Target, 5-hydroxyisourate hydrolase from Aeromonas: MTVLTTATLLLAAGVANAADKTDASLLATDPYQLSSHVLDTSMGKGASSVEVKLFKAADDKSETWTLVDTQKTDSNGRIKTFLPREKGNAADKLGKYKLTFATGAYYQAQKKETFYPNVSVEFSISDNTHYHVPITLTQYGYSTYRGN

Starting nanobody binder, numbered sequentially: EVQLVESGGGLVQAGDSLRLSCTASGRTIRNSLVAWFRQAPGKEREFVSVIIPVVSVTDYADSVRGRFSISADSAKNTVYLQMNSLKPEDTAVYYCAVTDIDSGGYWRDSSTYTHWGQGTQVTVSS

A model of the two together, with the target as the first chain:
């Protein structure tokens, strides 16, 4: 119901003022708030053409996920273009997110087995800074860390 | 400006051990690829080892696997190469190299790395 959105906007009047600090300088220097990288540690390189889905939860306690974006890693294993910044309001980007990496398809294309049909990483965005959420992979292990 | 300073090289006998250090300034190594390469006289620079400190992921050239061990102390912004059971074939100038973890290229290729130290000489007498 679109009426609920207008009520949320009224509550966000003070938040919209703080969110108006997504200014032209930030938009120019960091136009996307979220990036990721898939590192194939057995080959010692970025893992190219890995499909990555970005989901956002309805709220911090929700088990319901909405698909926000789907991209593939580039030739260096990177996605630099998640969550484009929008002038005026950063508050809509706050919340609980999940990246799901299509690791099974990646290894299947190489005719390799993996323990991981997919890998998902849940994280929170709590301010307007840049978030970098990478993973490292082998066929039978993965790790993640908060990057730059 | 990013700088790398290697130390710990020297003249040793076959079978001896040495520990090399590489201390970085101008960037933190935690989210970096940090590698050791070596160059013997008349040969091309070759990969020795790499570490990603934040996740402790390591790799080694086959010629040193089992004898060399790479490690990091992120608090000191320093990477170490412990070299055991040294052989005359290990004689070389050893270079530390660093690049952003999300740079392109293969980790074993020297062209992947953006910053290099001056090198430290290791000489292993037979």
């Amino acid at each position: 119901m679109t009426v609920l959105t207008t009520a949320t906007l009224l509550l966000a009047a003070g938040v919209a003022n703080a969110a108006d600090k997504t200014d032209a300088s930030l938009l120019a220097t960091d136009p996307y708030q979220l990036s990721s990288h898939v590192l194939d540690t057995s080959m010692g390189k970025g893992a190219s053409s890995v499909e990555v889905k970005l989901f956002k939860a309805a709220d911090d306690k929700s088990e319901t996920w909405t698909l926000v974006d789907t991209q593939k890693t580039d030739s260096n294993g990177r996605i630099k273009t998640f969550l484009p910044r929008e002038k005026g309001n950063a508050a809509d980007k706050l919340g609980k997110y999940k990246l799901t990496f299509a690791t099974g398809a990646y290894y299947q294309a190489q005719k390799k087995e993996t323990f991981y049909p997919n890998v998902s990483v849940e994280f929170s965005i709590s301010d307007n800074t840049h978030y970098h959420v990478p993973i490292t992979l082998t066929q039978y292990g993965y790790s993640t860390y908060r990057g730059n | 400006e990013v700088q790398l300073v290697e130390s710990g090289g020297g003249l040793v006998q076959a079978g001896d051990s040495l520990r090399l250090s590489c201390t970085a300034s101008g960037r933190t190594i935690r989210n970096s690829l940090v590698a050791w390469f070596r160059q013997a006289p008349g040969k091309e620079r070759e990969f020795v080892s790499v570490i990603i400190p934040v996740v402790s992921v390591t790799d080694y050239a086959d010629s040193v696997r089992g004898r060399f061990s790479i490690s990091a102390d992120s608090a000191k912004n320093t990477v170490y190469l412990q070299m055991n059971s040294l052989k005359p074939e290990d004689t070389a100038v050893y270079y530390c190299a660093v690049t952003d973890i999300d740079s392109g290229g293969y980790w074993r290729d020297s062209s992947t790395y953006t910053h290099w130290g001056q090198g430290t000489q290791v000489t292993v007498s037979s």

All structures and outcomes here are inferred from computer predictions rather than measured.

## Mutant 1

Q: Is the binder edit I101Y/W107K likely to hurt the interaction?

A: Yes, it is predicted to hurt badly, and the starting sequence remains the working design. Both positions lie in CDR3. I101 rested against target L39 and Y145, while W107 covered target L39, T41, G44 and K45 and shared a backbone hydrogen bond with G44. The mutant has no reliable placement. Lysine may be a poor substitute for the broad indole ring, but either edit could contribute.

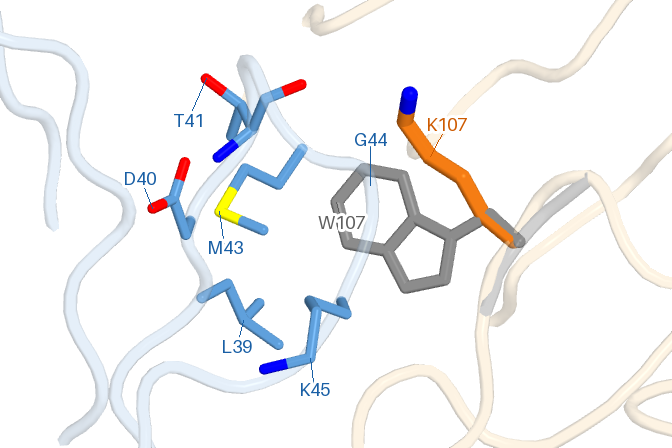
W107K overlaid on the earlier pose near target L39, T41, G44 and K45, with the old side chain gray, the new orange and the target blue. Dashes in these pictures mark polar contacts in a single prediction; the discussion ignores those that don't recur across predictions.

## Mutant 2

Q: After N31S/W107R, does the binder attach better?

A: No, it is predicted to attach far less well. N31, in CDR1, hydrogen-bonded to target N148, which the shorter serine might not reach. Arginine replaces W107's ring with a positive charge beside target K45. The model cannot settle on a pose, so both explanations are tentative.

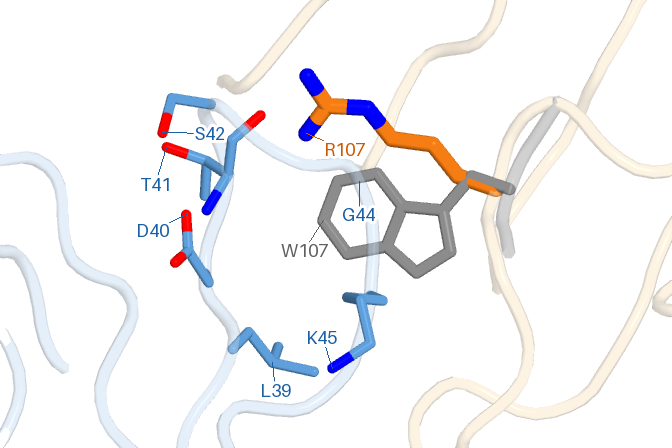
W107R overlaid on the earlier pose near target L39, T41, G44 and K45.

## Mutant 3

Q: Consider I101L/D102L. Does it raise, lower or preserve binding?

A: It preserves predicted binding, and the working design stands. L101 keeps target Y145 but loses L39. In CDR3, L102 still touches target H37 and keeps the backbone hydrogen bond to R78, though it no longer packs against that arginine. Binder G104 gains a backbone bond with target G46, while binder Y106 and W107 leave target K45. The aspartate's charge appears dispensable.

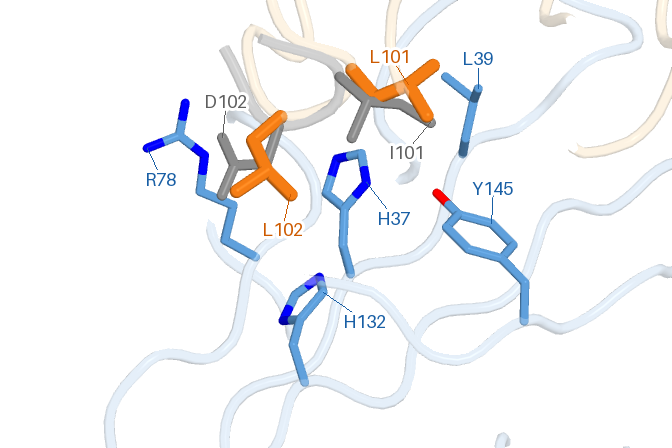
I101L/D102L with target H37, L39, R78 and Y145.

## Mutant 4

Q: Should N31R/I52G be considered a downgrade?

A: Yes, a large predicted downgrade, with no dependable pose. Arginine is much longer than the asparagine that bonded to target N148. I52, in CDR2, had no steady target contact, but glycine could loosen the loop by removing its bulk. Their effects cannot be separated here.

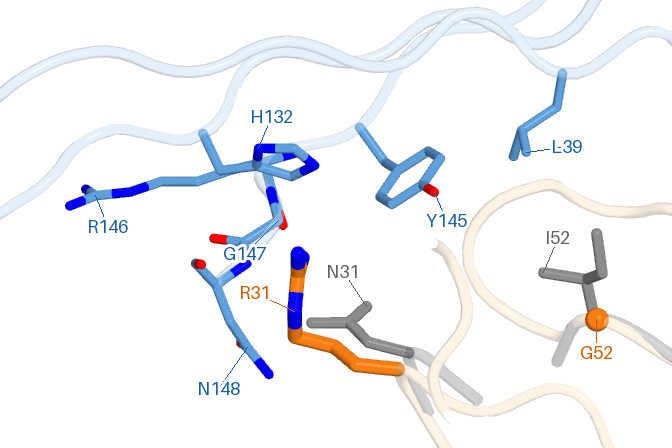
N31R/I52G overlaid on the earlier pose near target L39, Y145 and N148.

## Mutant 5

Q: Is V57T likely to hurt the interaction?

A: No, the predicted interaction stays about the same, and the edit is not kept. This CDR2 position touches target T41 before and after. Threonine has nearly valine's shape, and its hydroxyl seems tolerated beside another threonine.

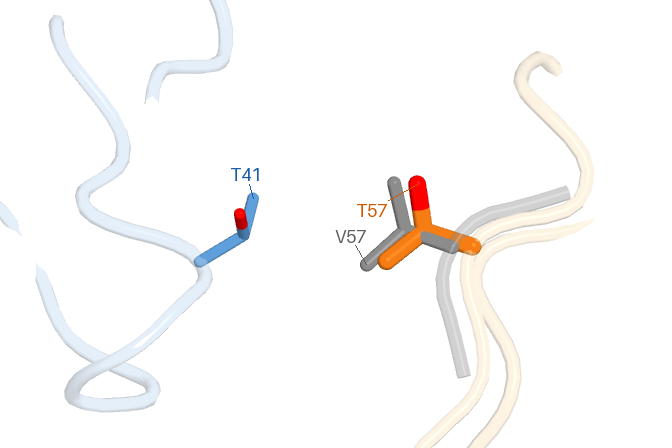
V57T beside target T41.

## Mutant 6

Q: Does the binder attach better with V54L/V57F?

A: No, modelled attachment is much poorer. These CDR2 valines lay against target Y145 and T41, respectively. Both replacements are hydrophobic but larger, and no convincing pose emerges. Crowding at one or both sites is a plausible cause.

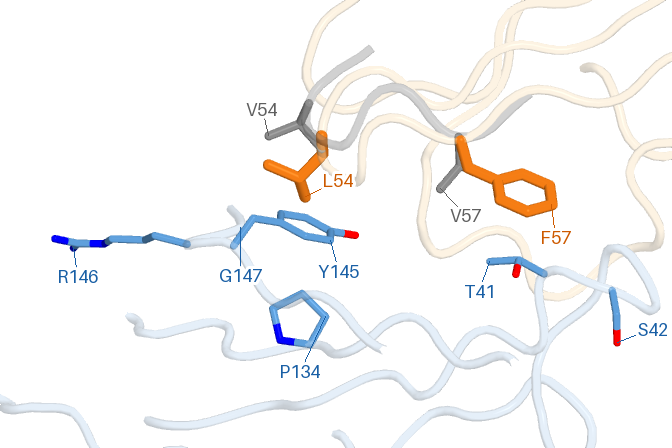
V54L/V57F overlaid on the earlier pose near target T41 and Y145.

## Mutant 7

Q: Does I101Y alone raise, lower or preserve binding?

A: It lowers predicted binding. The tyrosine keeps target Y145 but trades L39 for P134. Elsewhere, binder D102 gains a hydrogen bond to target H132, binder G104 bonds with target G46, and binder Y106 meets target G44, while W107 loses target K45. These contacts do not explain the decline. It is milder than in mutant 1, suggesting that W107K added harm there.

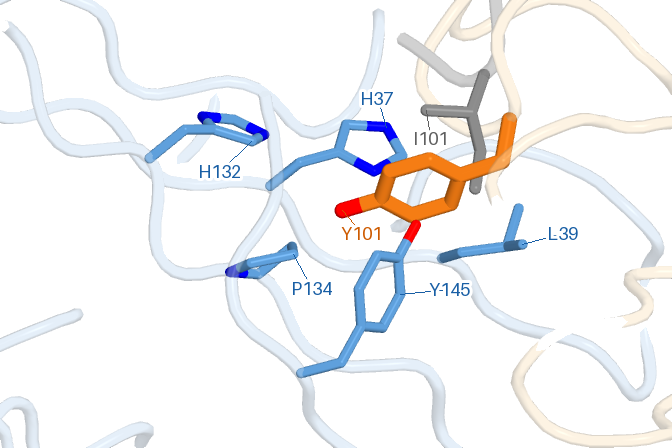
I101Y with target L39, P134 and Y145.

## Mutant 8

Q: Is N31R/V57T a downgrade from the working design?

A: Yes, a predicted downgrade. R31 gives up the hydrogen bond to target N148 and rests against G147 instead, while T57 still touches target T41. Since V57T alone was neutral, arginine is the likely cause, perhaps because its positive charge suits a site near target R146 poorly.

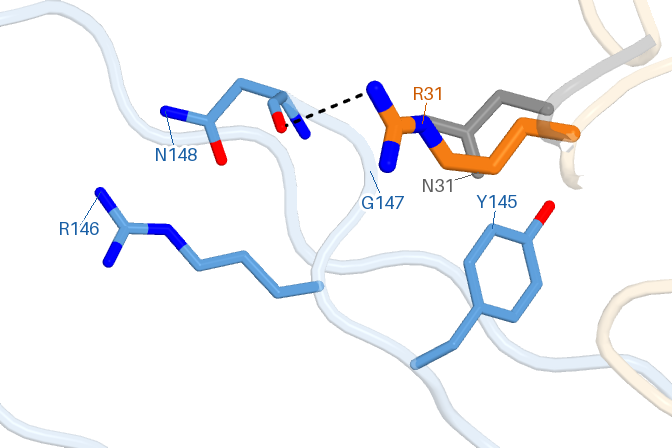
N31R near target Y145, R146, G147 and N148.

## Mutant 9

Q: Would G105L/Y106T hurt the interaction?

A: Yes, severely, according to the prediction. In CDR3, G105 only grazed target G44, K45 and N76, and Y106 leaned on K45. The mutant finds no trustworthy pose. Leucine may crowd the site or restrict a turn that needs glycine, while threonine removes an aromatic surface.

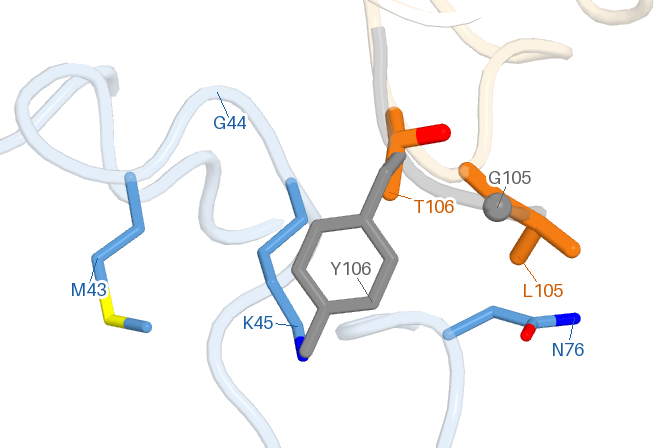
G105L/Y106T near target G44, K45 and N76.

## Mutant 10

Q: After N31F/D102E, does the binder attach better?

A: Yes, it is predicted to attach better, and this becomes the working design. F31 replaces the hydrogen bond to target N148 with packing against Y145 and N148. The longer E102 keeps target H37 and the backbone bond to R78, gives up packing on R78, and reaches H132, both touching it and hydrogen-bonding to it. Binder Y106 shifts from target K45 to G44, and W107 loses target L39 and K45. Either the new ring or the added reach could account for the gain.

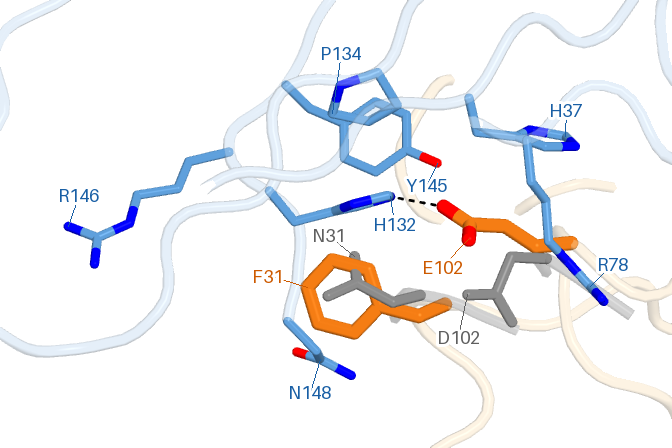
N31F/D102E with target H37, R78, H132, Y145 and N148.

## Mutant 11

Q: Consider F31H/G105E. What happens to binding?

A: Predicted binding falls sharply, and the pose becomes uncertain. Histidine puts a more polar ring where F31 met target Y145 and N148. Glutamate adds bulk and charge where G105 skimmed target G44 and K45. Both mutants replacing this glycine have fared badly, though each carried a second edit.

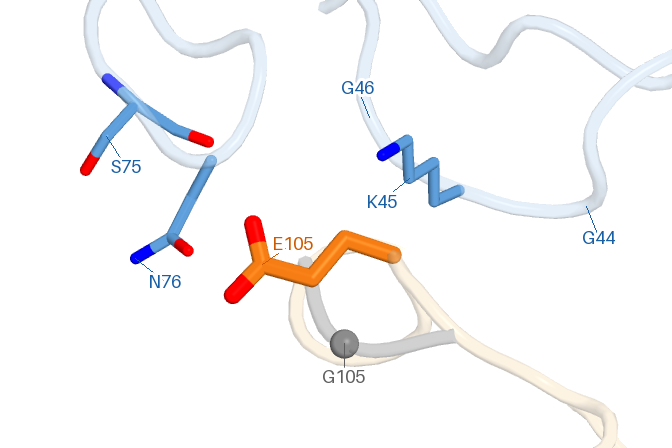
G105E overlaid on the earlier pose near target G44, K45 and N76.

## Mutant 12

Q: Should T28S count as a downgrade?

A: No, it is predicted to be a lateral move and is not carried forward. Neither residue at this CDR1 position makes steady contact with the target, so the lost methyl group probably matters little.

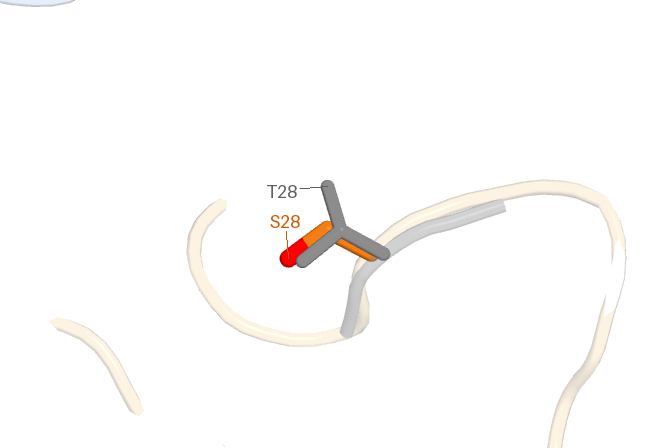
T28S, with no target residue close enough to draw.

## Mutant 13

Q: Is F31V/E102L likely to hurt the interaction?

A: No, the modelled interaction is about the same, so the working design stays. V31 retains target Y145 but loses N148. L102 lies against target H37, R78 and H132, without the hydrogen bonds to the latter two. Nonpolar contact may be enough to compensate at these positions.

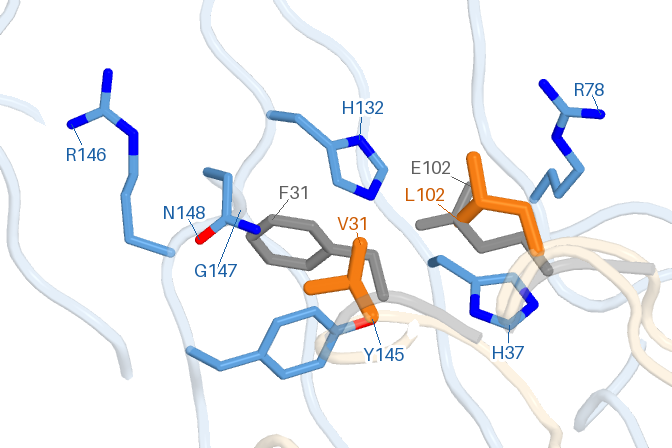
F31V/E102L with target H37, R78, H132, Y145 and N148.

## Mutant 14

Q: Does I52V make the binder attach better?

A: No, it is expected to attach less well. I52 just brushed target L39, and the shorter valine has no steady contact. Binder Y106 also moves from target G44 back to K45. So faint a contact hardly explains the decline; isoleucine may instead support the neighbouring loops, which would also fit mutant 4.

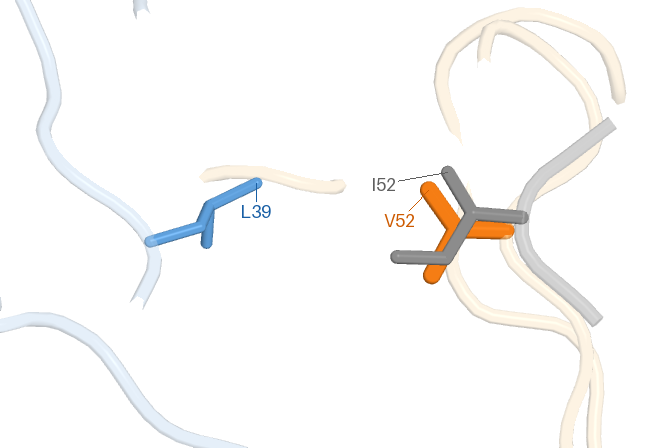
I52V near target L39.

## Mutant 15

Q: Does G104E/W107D raise, lower or preserve binding?

A: It greatly lowers predicted binding, leaving no credible pose. G104, in CDR3, sat lightly against target K45, G46 and N76, perhaps with little room for glutamate. Aspartate removes the ring with which W107 covered target T41 and G44. Acids near target K45 evidently do not make up for these changes.

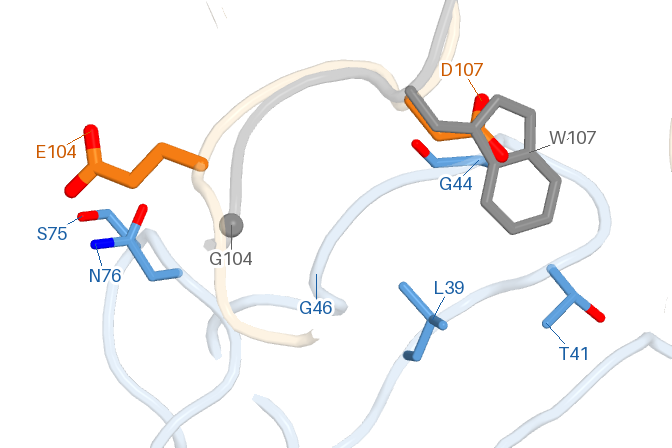
G104E/W107D overlaid on the earlier pose near target T41, G44, G46 and N76.

## Mutant 16

Q: Is E102Y a downgrade from the working design?

A: No, it is a predicted upgrade and becomes the working design. Y102 keeps target H37, H132 and the backbone bond to R78. It gives up the hydrogen bond to H132 but adds packing on P134 and hydrogen bonds to both the backbone and side chain of N148. Binder I101 loses target Y145, and Y106 loses target G44. The ring seems to suit the histidines and proline while carrying its hydroxyl within reach of N148.

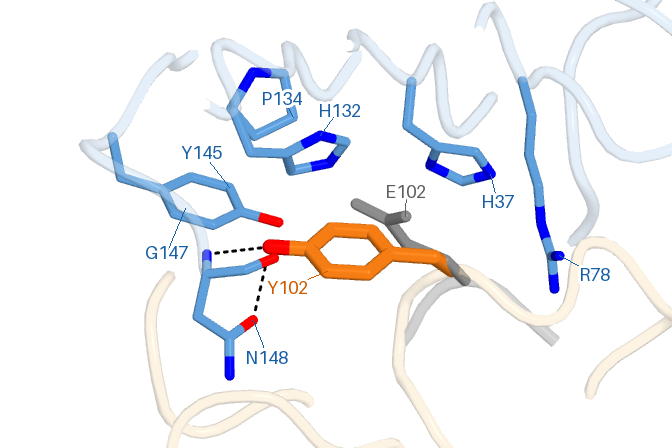
E102Y with target H37, R78, H132, P134 and N148.

## Mutant 17

Q: Would Y102F/W107R hurt the interaction?

A: Yes, it is predicted to hurt greatly, and the working design is unchanged. Phenylalanine lacks the hydroxyl for bonding to target N148, and arginine removes the indole over target T41 and G44. No reliable pose remains. W107R also appeared in mutant 2, so the hydroxyl's own value is unresolved.

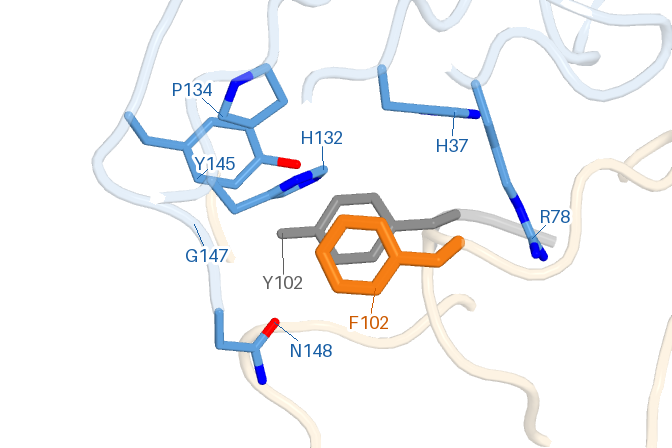
Y102F overlaid on the earlier pose near target H37, H132, P134 and N148.

## The final design

The best design is mutant 16, which carries N31F/D102Y relative to the start and has a far better predicted interaction, with a confidently modelled interface: EVQLVESGGGLVQAGDSLRLSCTASGRTIRFSLVAWFRQAPGKEREFVSVIIPVVSVTDYADSVRGRFSISADSAKNTVYLQMNSLKPEDTAVYYCAVTDIYSGGYWRDSSTYTHWGQGTQVTVSS

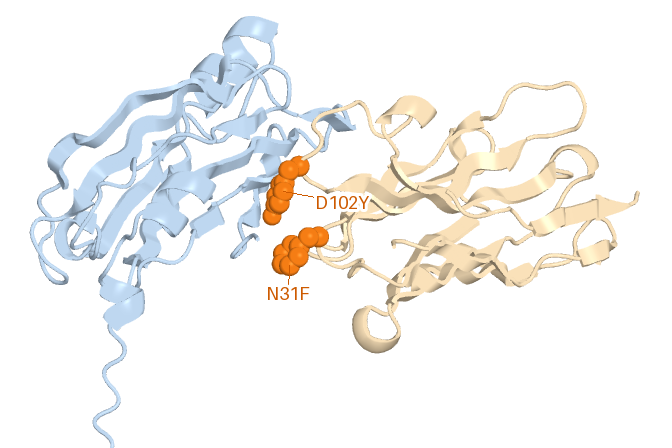
The final complex, with the target pale blue, the binder pale orange and the changed side chains as orange spheres.

## What this target wants

The predictions favor a CDR3 held by backbone hydrogen bonds, from binder 102, 104 and 107 to target R78, G46 and G44, respectively. Tyrosine does best at binder 102, combining a ring against target H37, H132 and P134 with hydrogen bonds to N148; negative charge appears unnecessary. Tryptophan is favored at binder 107, over target T41 and G44, and an aliphatic residue at 101, beside target L39.

Around target Y145, the predictions favor hydrophobic side chains: phenylalanine at binder 31, with valine tolerated in one pairing, and the original valines at 54 and 55, the latter also touching target T136. Binder 57 accepts valine or threonine against target T41, and 52 prefers isoleucine despite scant contact.

They disfavor tyrosine at binder 101, a smaller residue at 52 and probably arginine at 31. Charged replacements for W107, side chains at G104 or G105, and enlarging V54 and V57 together all accompanied large predicted losses, although these edits were only tried in pairs.